Designing a minibinder for a putative CHC2 zinc finger

The binder covers a patch of strands and loops on a putative CHC2 zinc finger from Verrucomicrobiota, where valines, threonines and a tyrosine lie beside charged side chains. Structures and binding effects here are model predictions, so experiments might disagree.

Target, possibly one domain of the protein: MKKIIKKSSIEALKRQVSLLDLLSEDMQLTRVGDYYVAPSPFVPTNPVTLCVNCHVNRWRCTATGKHGDAIEYLKLAYRLPFIAAVEWLAKRYGFRLEYEGPTGAFGGIPQAELPLEAA

Starting binder: HREFRRLRREFLAREYRSAREMAEAIQEILEYYRRNRGADRREVADELSEILASALRRLKRFPPSDRREIERVLEEILDEIFELEQ

The starting binder meets this surface with helices 3 and 4 and is the current lead at the outset. All substitutions are in the binder.

Trial 1. Problem: What do R42L in helix 3 and F82W in helix 4 do? Solution: Predicted affinity is about unchanged. Leu42 only grazes target Gly65, where arginine packed. Trp82 fills the phenylalanine's site among target Tyr35, Cys51, Asn53, Trp59 and Arg60, trading Val52 for Arg58. Either large aromatic seems acceptable, and the starting design stays.

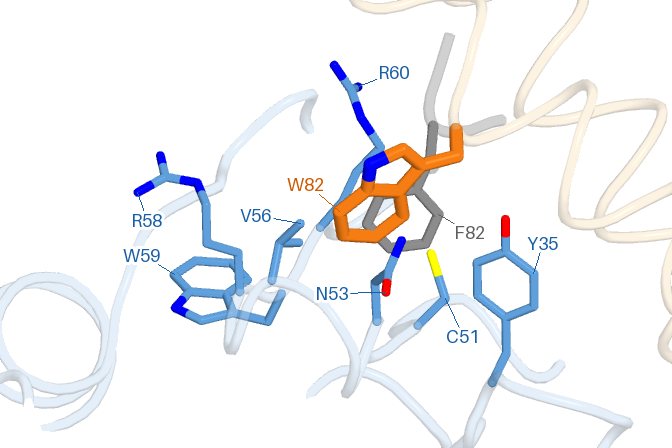
F82W near target Tyr35, Trp59 and Arg60, with the old side chain gray, the new orange and target residues blue. In every panel, a dashed line is a polar contact in that particular model; the text follows the consensus of the predictions, so the two can differ.

Trial 2. Problem: How do L52F and F82H fare? Solution: The variant is predicted to bind far more weakly, with no reliable placement. Phe52 may be too bulky for leucine's spot against target Val48, and the smaller, more polar His82 may fill the aromatic site poorly.

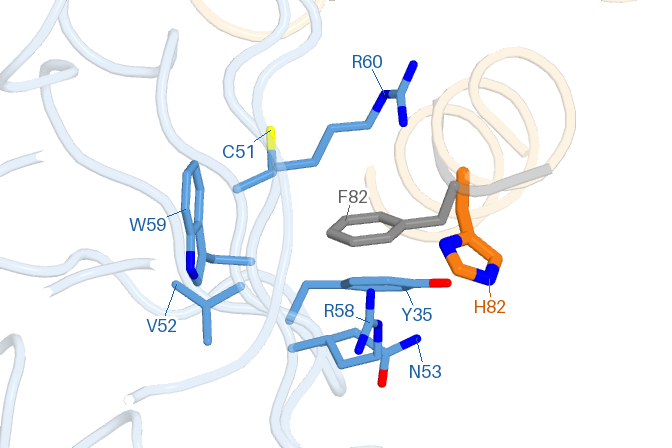
F82H, overlaid on the earlier pose, near target Tyr35, Cys51 and Trp59.

Trial 3. Problem: What follows from R42M and A53R, both in helix 3? Solution: Predicted affinity falls. Met42 makes no lasting contact, Arg53 leaves alanine's place against target Asn46 and Pro47 for Thr49, and binder Ser49 loses its hydrogen bond to the target Val48 backbone. A long side chain at 53 may displace the helix.

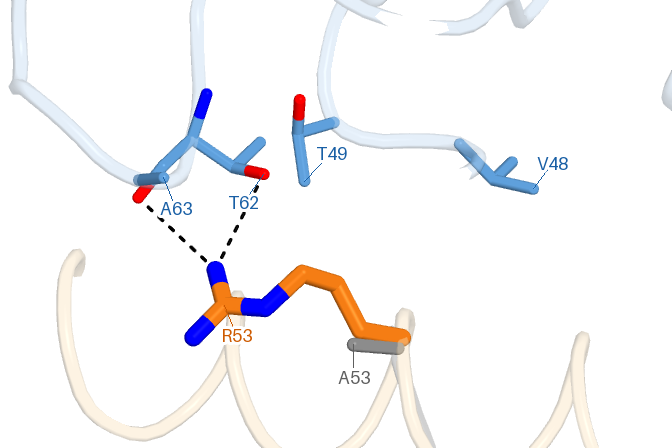
A53R near target Val48 and Thr49, with the old binder overlaid on the new pose.

Trial 4. Problem: What happens when F82W is paired with E85L? Solution: The pair is predicted to improve binding and is carried forward. Glu85's salt bridge to target Arg58 gives way to Leu85 packing on target Arg60 and Thr62, with a backbone hydrogen bond to Arg60. Nonpolar packing may be worth more here than the charge pair, though Trp82 may also contribute.

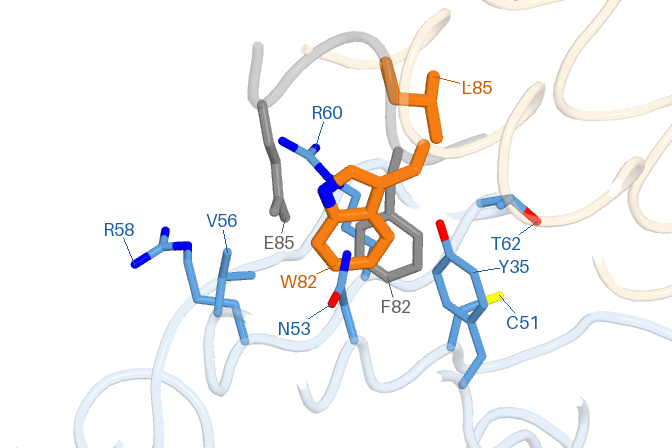
F82W and E85L near target Arg58, Arg60 and Thr62.

Trial 5. Problem: How do A53L and L78Q compare with the current lead? Solution: Predicted affinity falls sharply. Leu78 packed on target Val32, Tyr35, Val37 and Cys51; glutamine loses Val32 and brings a polar amide into this hydrophobic patch. Leu53 shifts from target Pro47 to Thr49, as arginine did. Either substitution could be responsible.

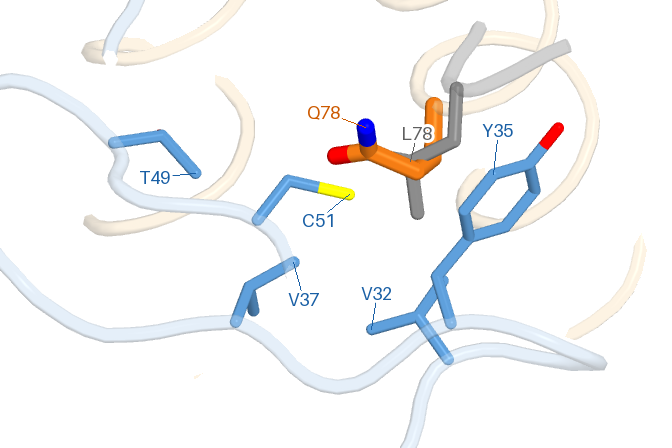
L78Q near target Val32, Tyr35, Val37 and Cys51.

Trial 6. Problem: What comes of A19G in helix 2 with R42L? Solution: This design is predicted to bind more tightly and becomes the current lead. Leu42 keeps arginine's packing on target Thr64 without its hydrogen bond to the Ala63 backbone, and the backbone bond to target Arg60 passes from binder Leu85 to Trp82. Position 19 lies off the interface, and the contacts do not clearly explain the gain.

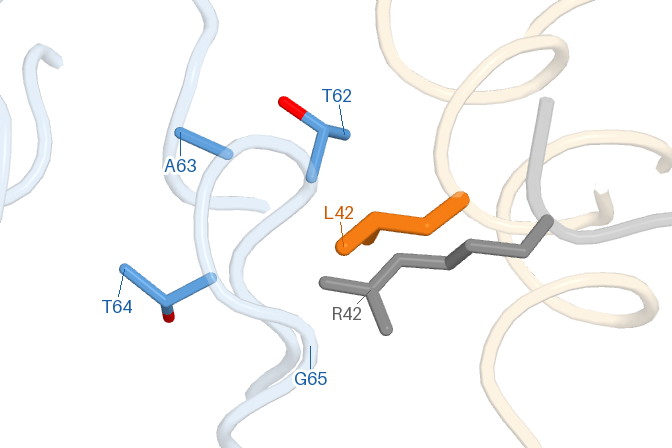
R42L near target Ala63, Thr64 and Gly65.

Trial 7. Problem: What is the effect of L42F, E50D, A53M and L85N? Solution: They are predicted to impair binding severely. Phe42 moves from target Thr64 to Gly65, Met53 leaves target Asn46 and Pro47 for Pro39, and polar Asn85 loses target Thr62. Asp50 stays marginal. Binder Ser49 and Leu52 also lose contacts, suggesting that helix 3 is unseated.

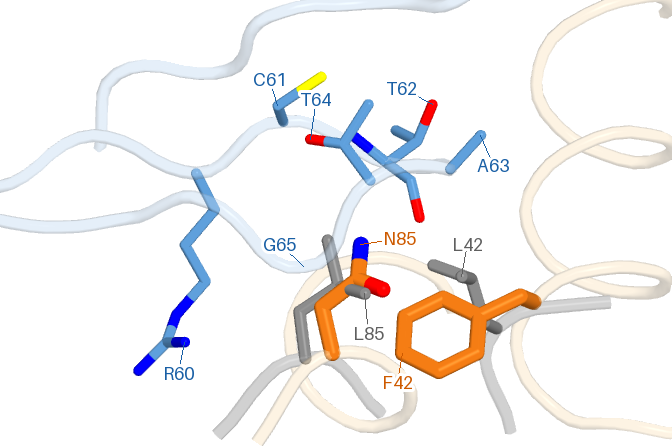
L85N and L42F near target Arg60, Thr62, Thr64 and Gly65.

Trial 8. Problem: How does the binder respond to A45V, E75D, L78M and D79L? Solution: Predicted affinity drops steeply, and no dependable pose emerges. Leu79 cannot make aspartate's hydrogen bond to target Tyr35, shorter Asp75 may miss the target Asp34 backbone, and Met78 reshapes the hydrophobic contact. Val45 adds bulk near target Thr62. These effects cannot be separated.

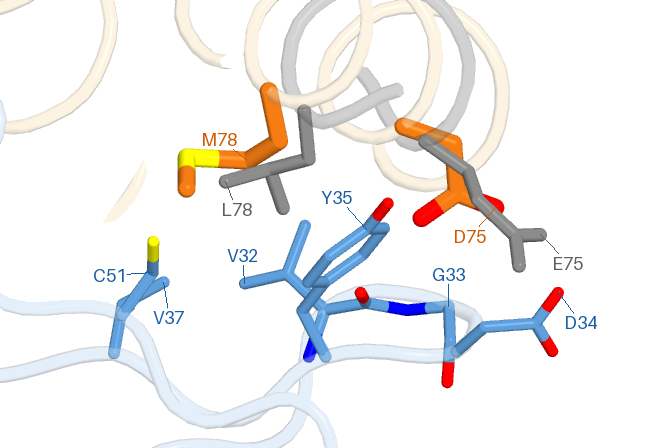
L78M and E75D near target Val32, Asp34 and Tyr35.

Trial 9. Problem: What about S49G in helix 3 and E80V in helix 4? Solution: Predicted binding is about level, so the current lead stands. Glycine gives up serine's hydrogen bond to target Asn46 and packing on Thr62, while binder Ala53 gains target Val48. Position 80 has no steady contact either way. The serine's bond appears dispensable.

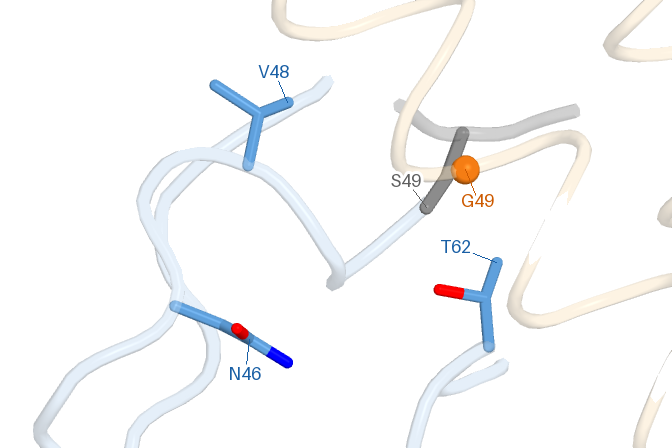
S49G near target Asn46, Val48 and Thr62.

Trial 10. Problem: What do A13Q, R41P, D46N and Q86S do together? Solution: Predicted affinity rises, and all four are carried forward. Terminal Ser86 hydrogen-bonds to target Arg60, which glutamine only brushed. Binder Asn46, like the aspartate, lies loosely by target Thr62 and Ala63, and positions 13 and 41 make no steady contact. The new bond may help, but it is not tested alone.

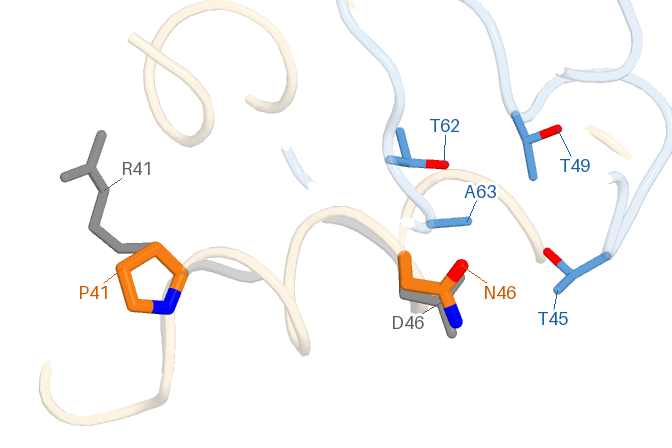
D46N and R41P near target Thr45, Thr62 and Ala63.

Trial 11. Problem: How do I29L in helix 2 and E71K in helix 4 perform? Solution: The variant is predicted to bind more weakly. Lys71 hydrogen-bonds to the target Arg31 backbone, where glutamate had no steady partner, but binder Leu52 and Leu56 lose target Val48 and Val32. That packing may outweigh the new bond. Leu29, off the interface, could act through the fold.

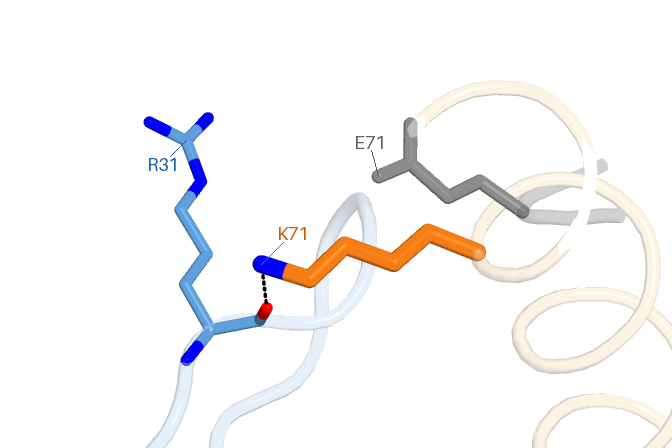
E71K near target Arg31.

Trial 12. Problem: What results from L74E, E75A, W82Y and L85I in helix 4? Solution: Binding is predicted to be much weaker, with the pose uncertain. Glu74 puts charge near target Val32, and Ala75 cannot make glutamate's bond to the target Asp34 backbone. Smaller Tyr82 and beta-branched Ile85 may also fit less well around target Arg60.

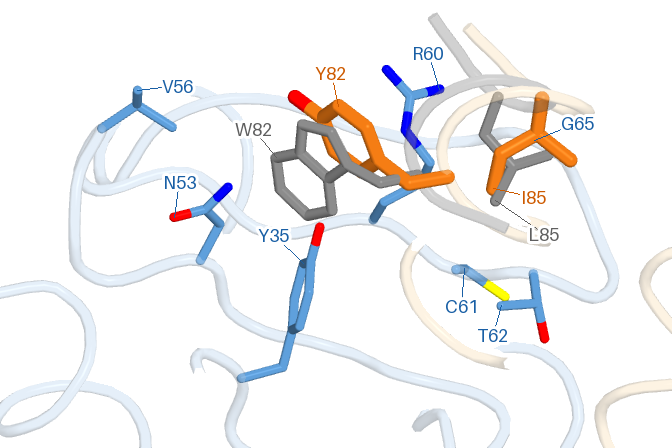
W82Y and L85I near target Tyr35, Arg60 and Thr62.

Trial 13. Problem: What is the outcome of L52V with E75H? Solution: Predicted affinity hardly moves, and neither is kept. Val52 still packs on target Val48. His75 retains target Gly33 and Tyr35 and hydrogen-bonds to Asp34 without glutamate's like charge. Binder Leu78 loses target Cys51, which may offset any electrostatic relief.

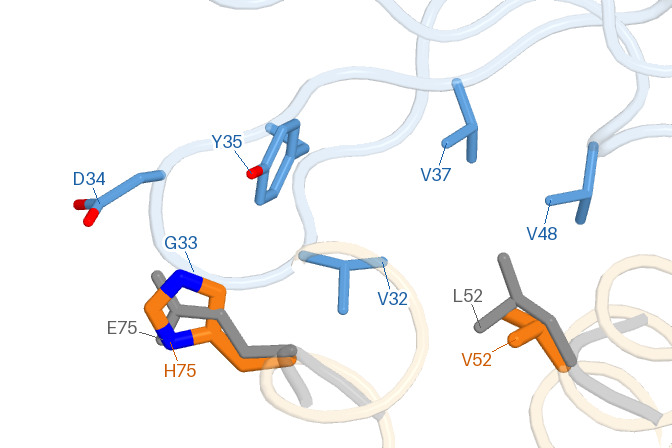
E75H and L52V near target Asp34, Tyr35 and Val48.

Trial 14. Problem: How do L42F, A53G, L78F and S86R affect the design? Solution: Predicted affinity falls a long way, and the binder has no convincing placement. Phe78 may overfill leucine's patch, and Arg86 replaces a hydrogen-bond partner of target Arg60 with a like charge. Gly53 removes the methyl that met target Pro47, while Phe42 adds bulk by target Thr64. Any could contribute.

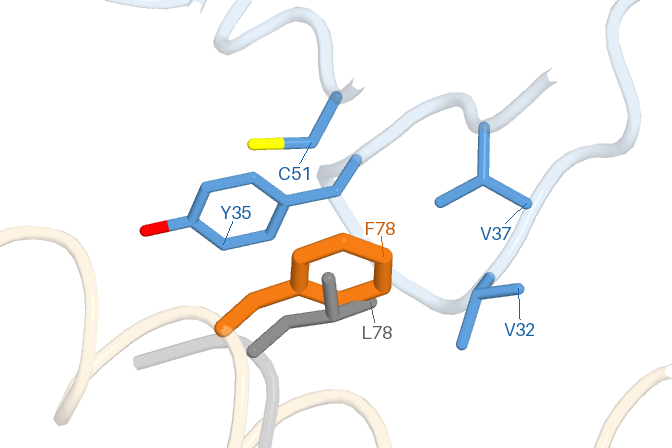
L78F near target Val32, Tyr35, Val37 and Cys51.

Trial 15. Problem: What happens with L42M, S49A, L78A and I81V? Solution: The set is predicted to impair binding. Ala78 no longer reaches target Val37 or Cys51, Val81 loosens from target Thr62, and Ala49 loses serine's hydrogen bonds. Binder Glu75 also lets go of target Asp34 and Tyr35. Met42 spreads over target Thr62, Thr64 and Gly65, apparently without compensating.

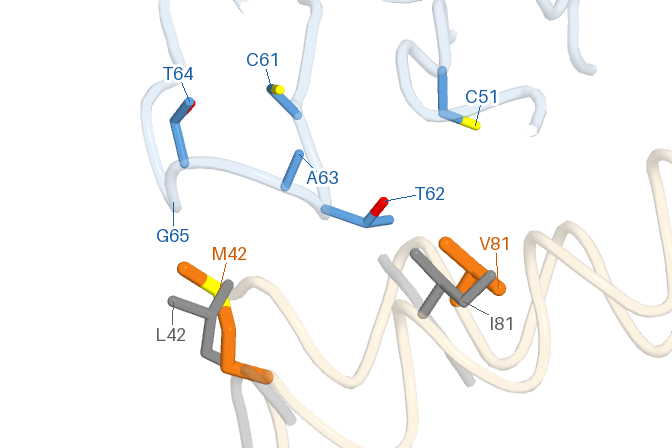
L42M and I81V near target Thr62, Thr64 and Gly65.

Trial 16. Problem: How do E50Q, L56P, D79S and S86D fare? Solution: The variant is predicted to bind far more weakly. Pro56 loses leucine's packing on target Val32 and probably distorts helix 3, as binder Leu52 also leaves target Val48. Ser79 drops the hydrogen bond to target Tyr35, and Gln50 loses only a glancing contact. Asp86 gains a salt bridge to target Arg60, seemingly too little to make up the losses.

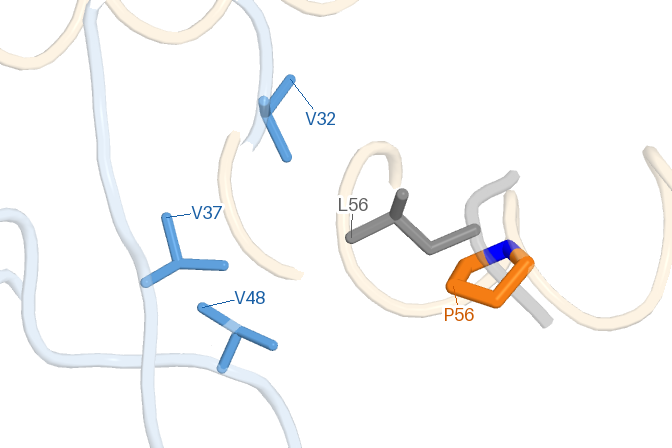
L56P near target Val32, Val37 and Val48.

The best design comes from trial 10 and is predicted to bind far more tightly than the start, with a confidently modelled interface. It carries A13Q, A19G, R41P, R42L, D46N, F82W, E85L and Q86S.

Final binder: HREFRRLRREFLQREYRSGREMAEAIQEILEYYRRNRGADPLEVANELSEILASALRRLKRFPPSDRREIERVLEEILDEIWELLS

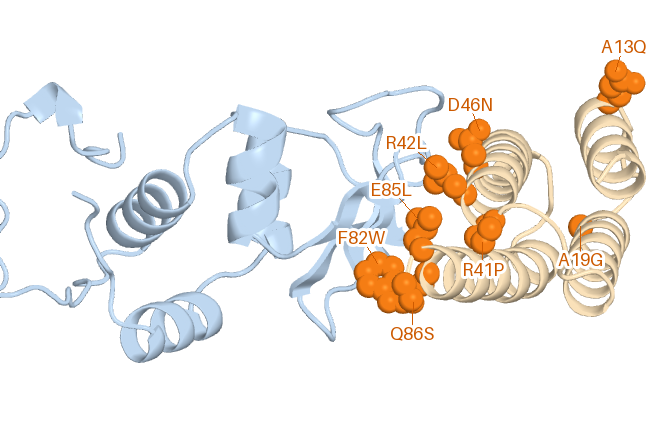
The final complex, with the target pale blue, the binder pale orange and side chains that differ from the start as orange spheres.

The predictions favor a hydrophobic centre on helix 4: leucine at 78 against target Val32, Tyr35, Val37 and Cys51, a large aromatic at 82 between target Tyr35 and Arg60, and Ile81 and Leu85 against target Thr62. Around it they favor hydrogen bonds from glutamate or histidine at 75 to target Asp34, from Asp79 to target Tyr35, and from Ser86 to target Arg60. On helix 3, they favor leucine at 42, alanine at 53 by target Pro47, and aliphatic side chains at 52 and 56 for target Val48 and Val32. Position 49 accepts serine or glycine.

Because every trial combines substitutions, the warnings are inferences: avoid bulk at 53, proline at 56, replacing Leu78, smaller polar rings at 82, and new polar contacts that cost hydrophobic packing.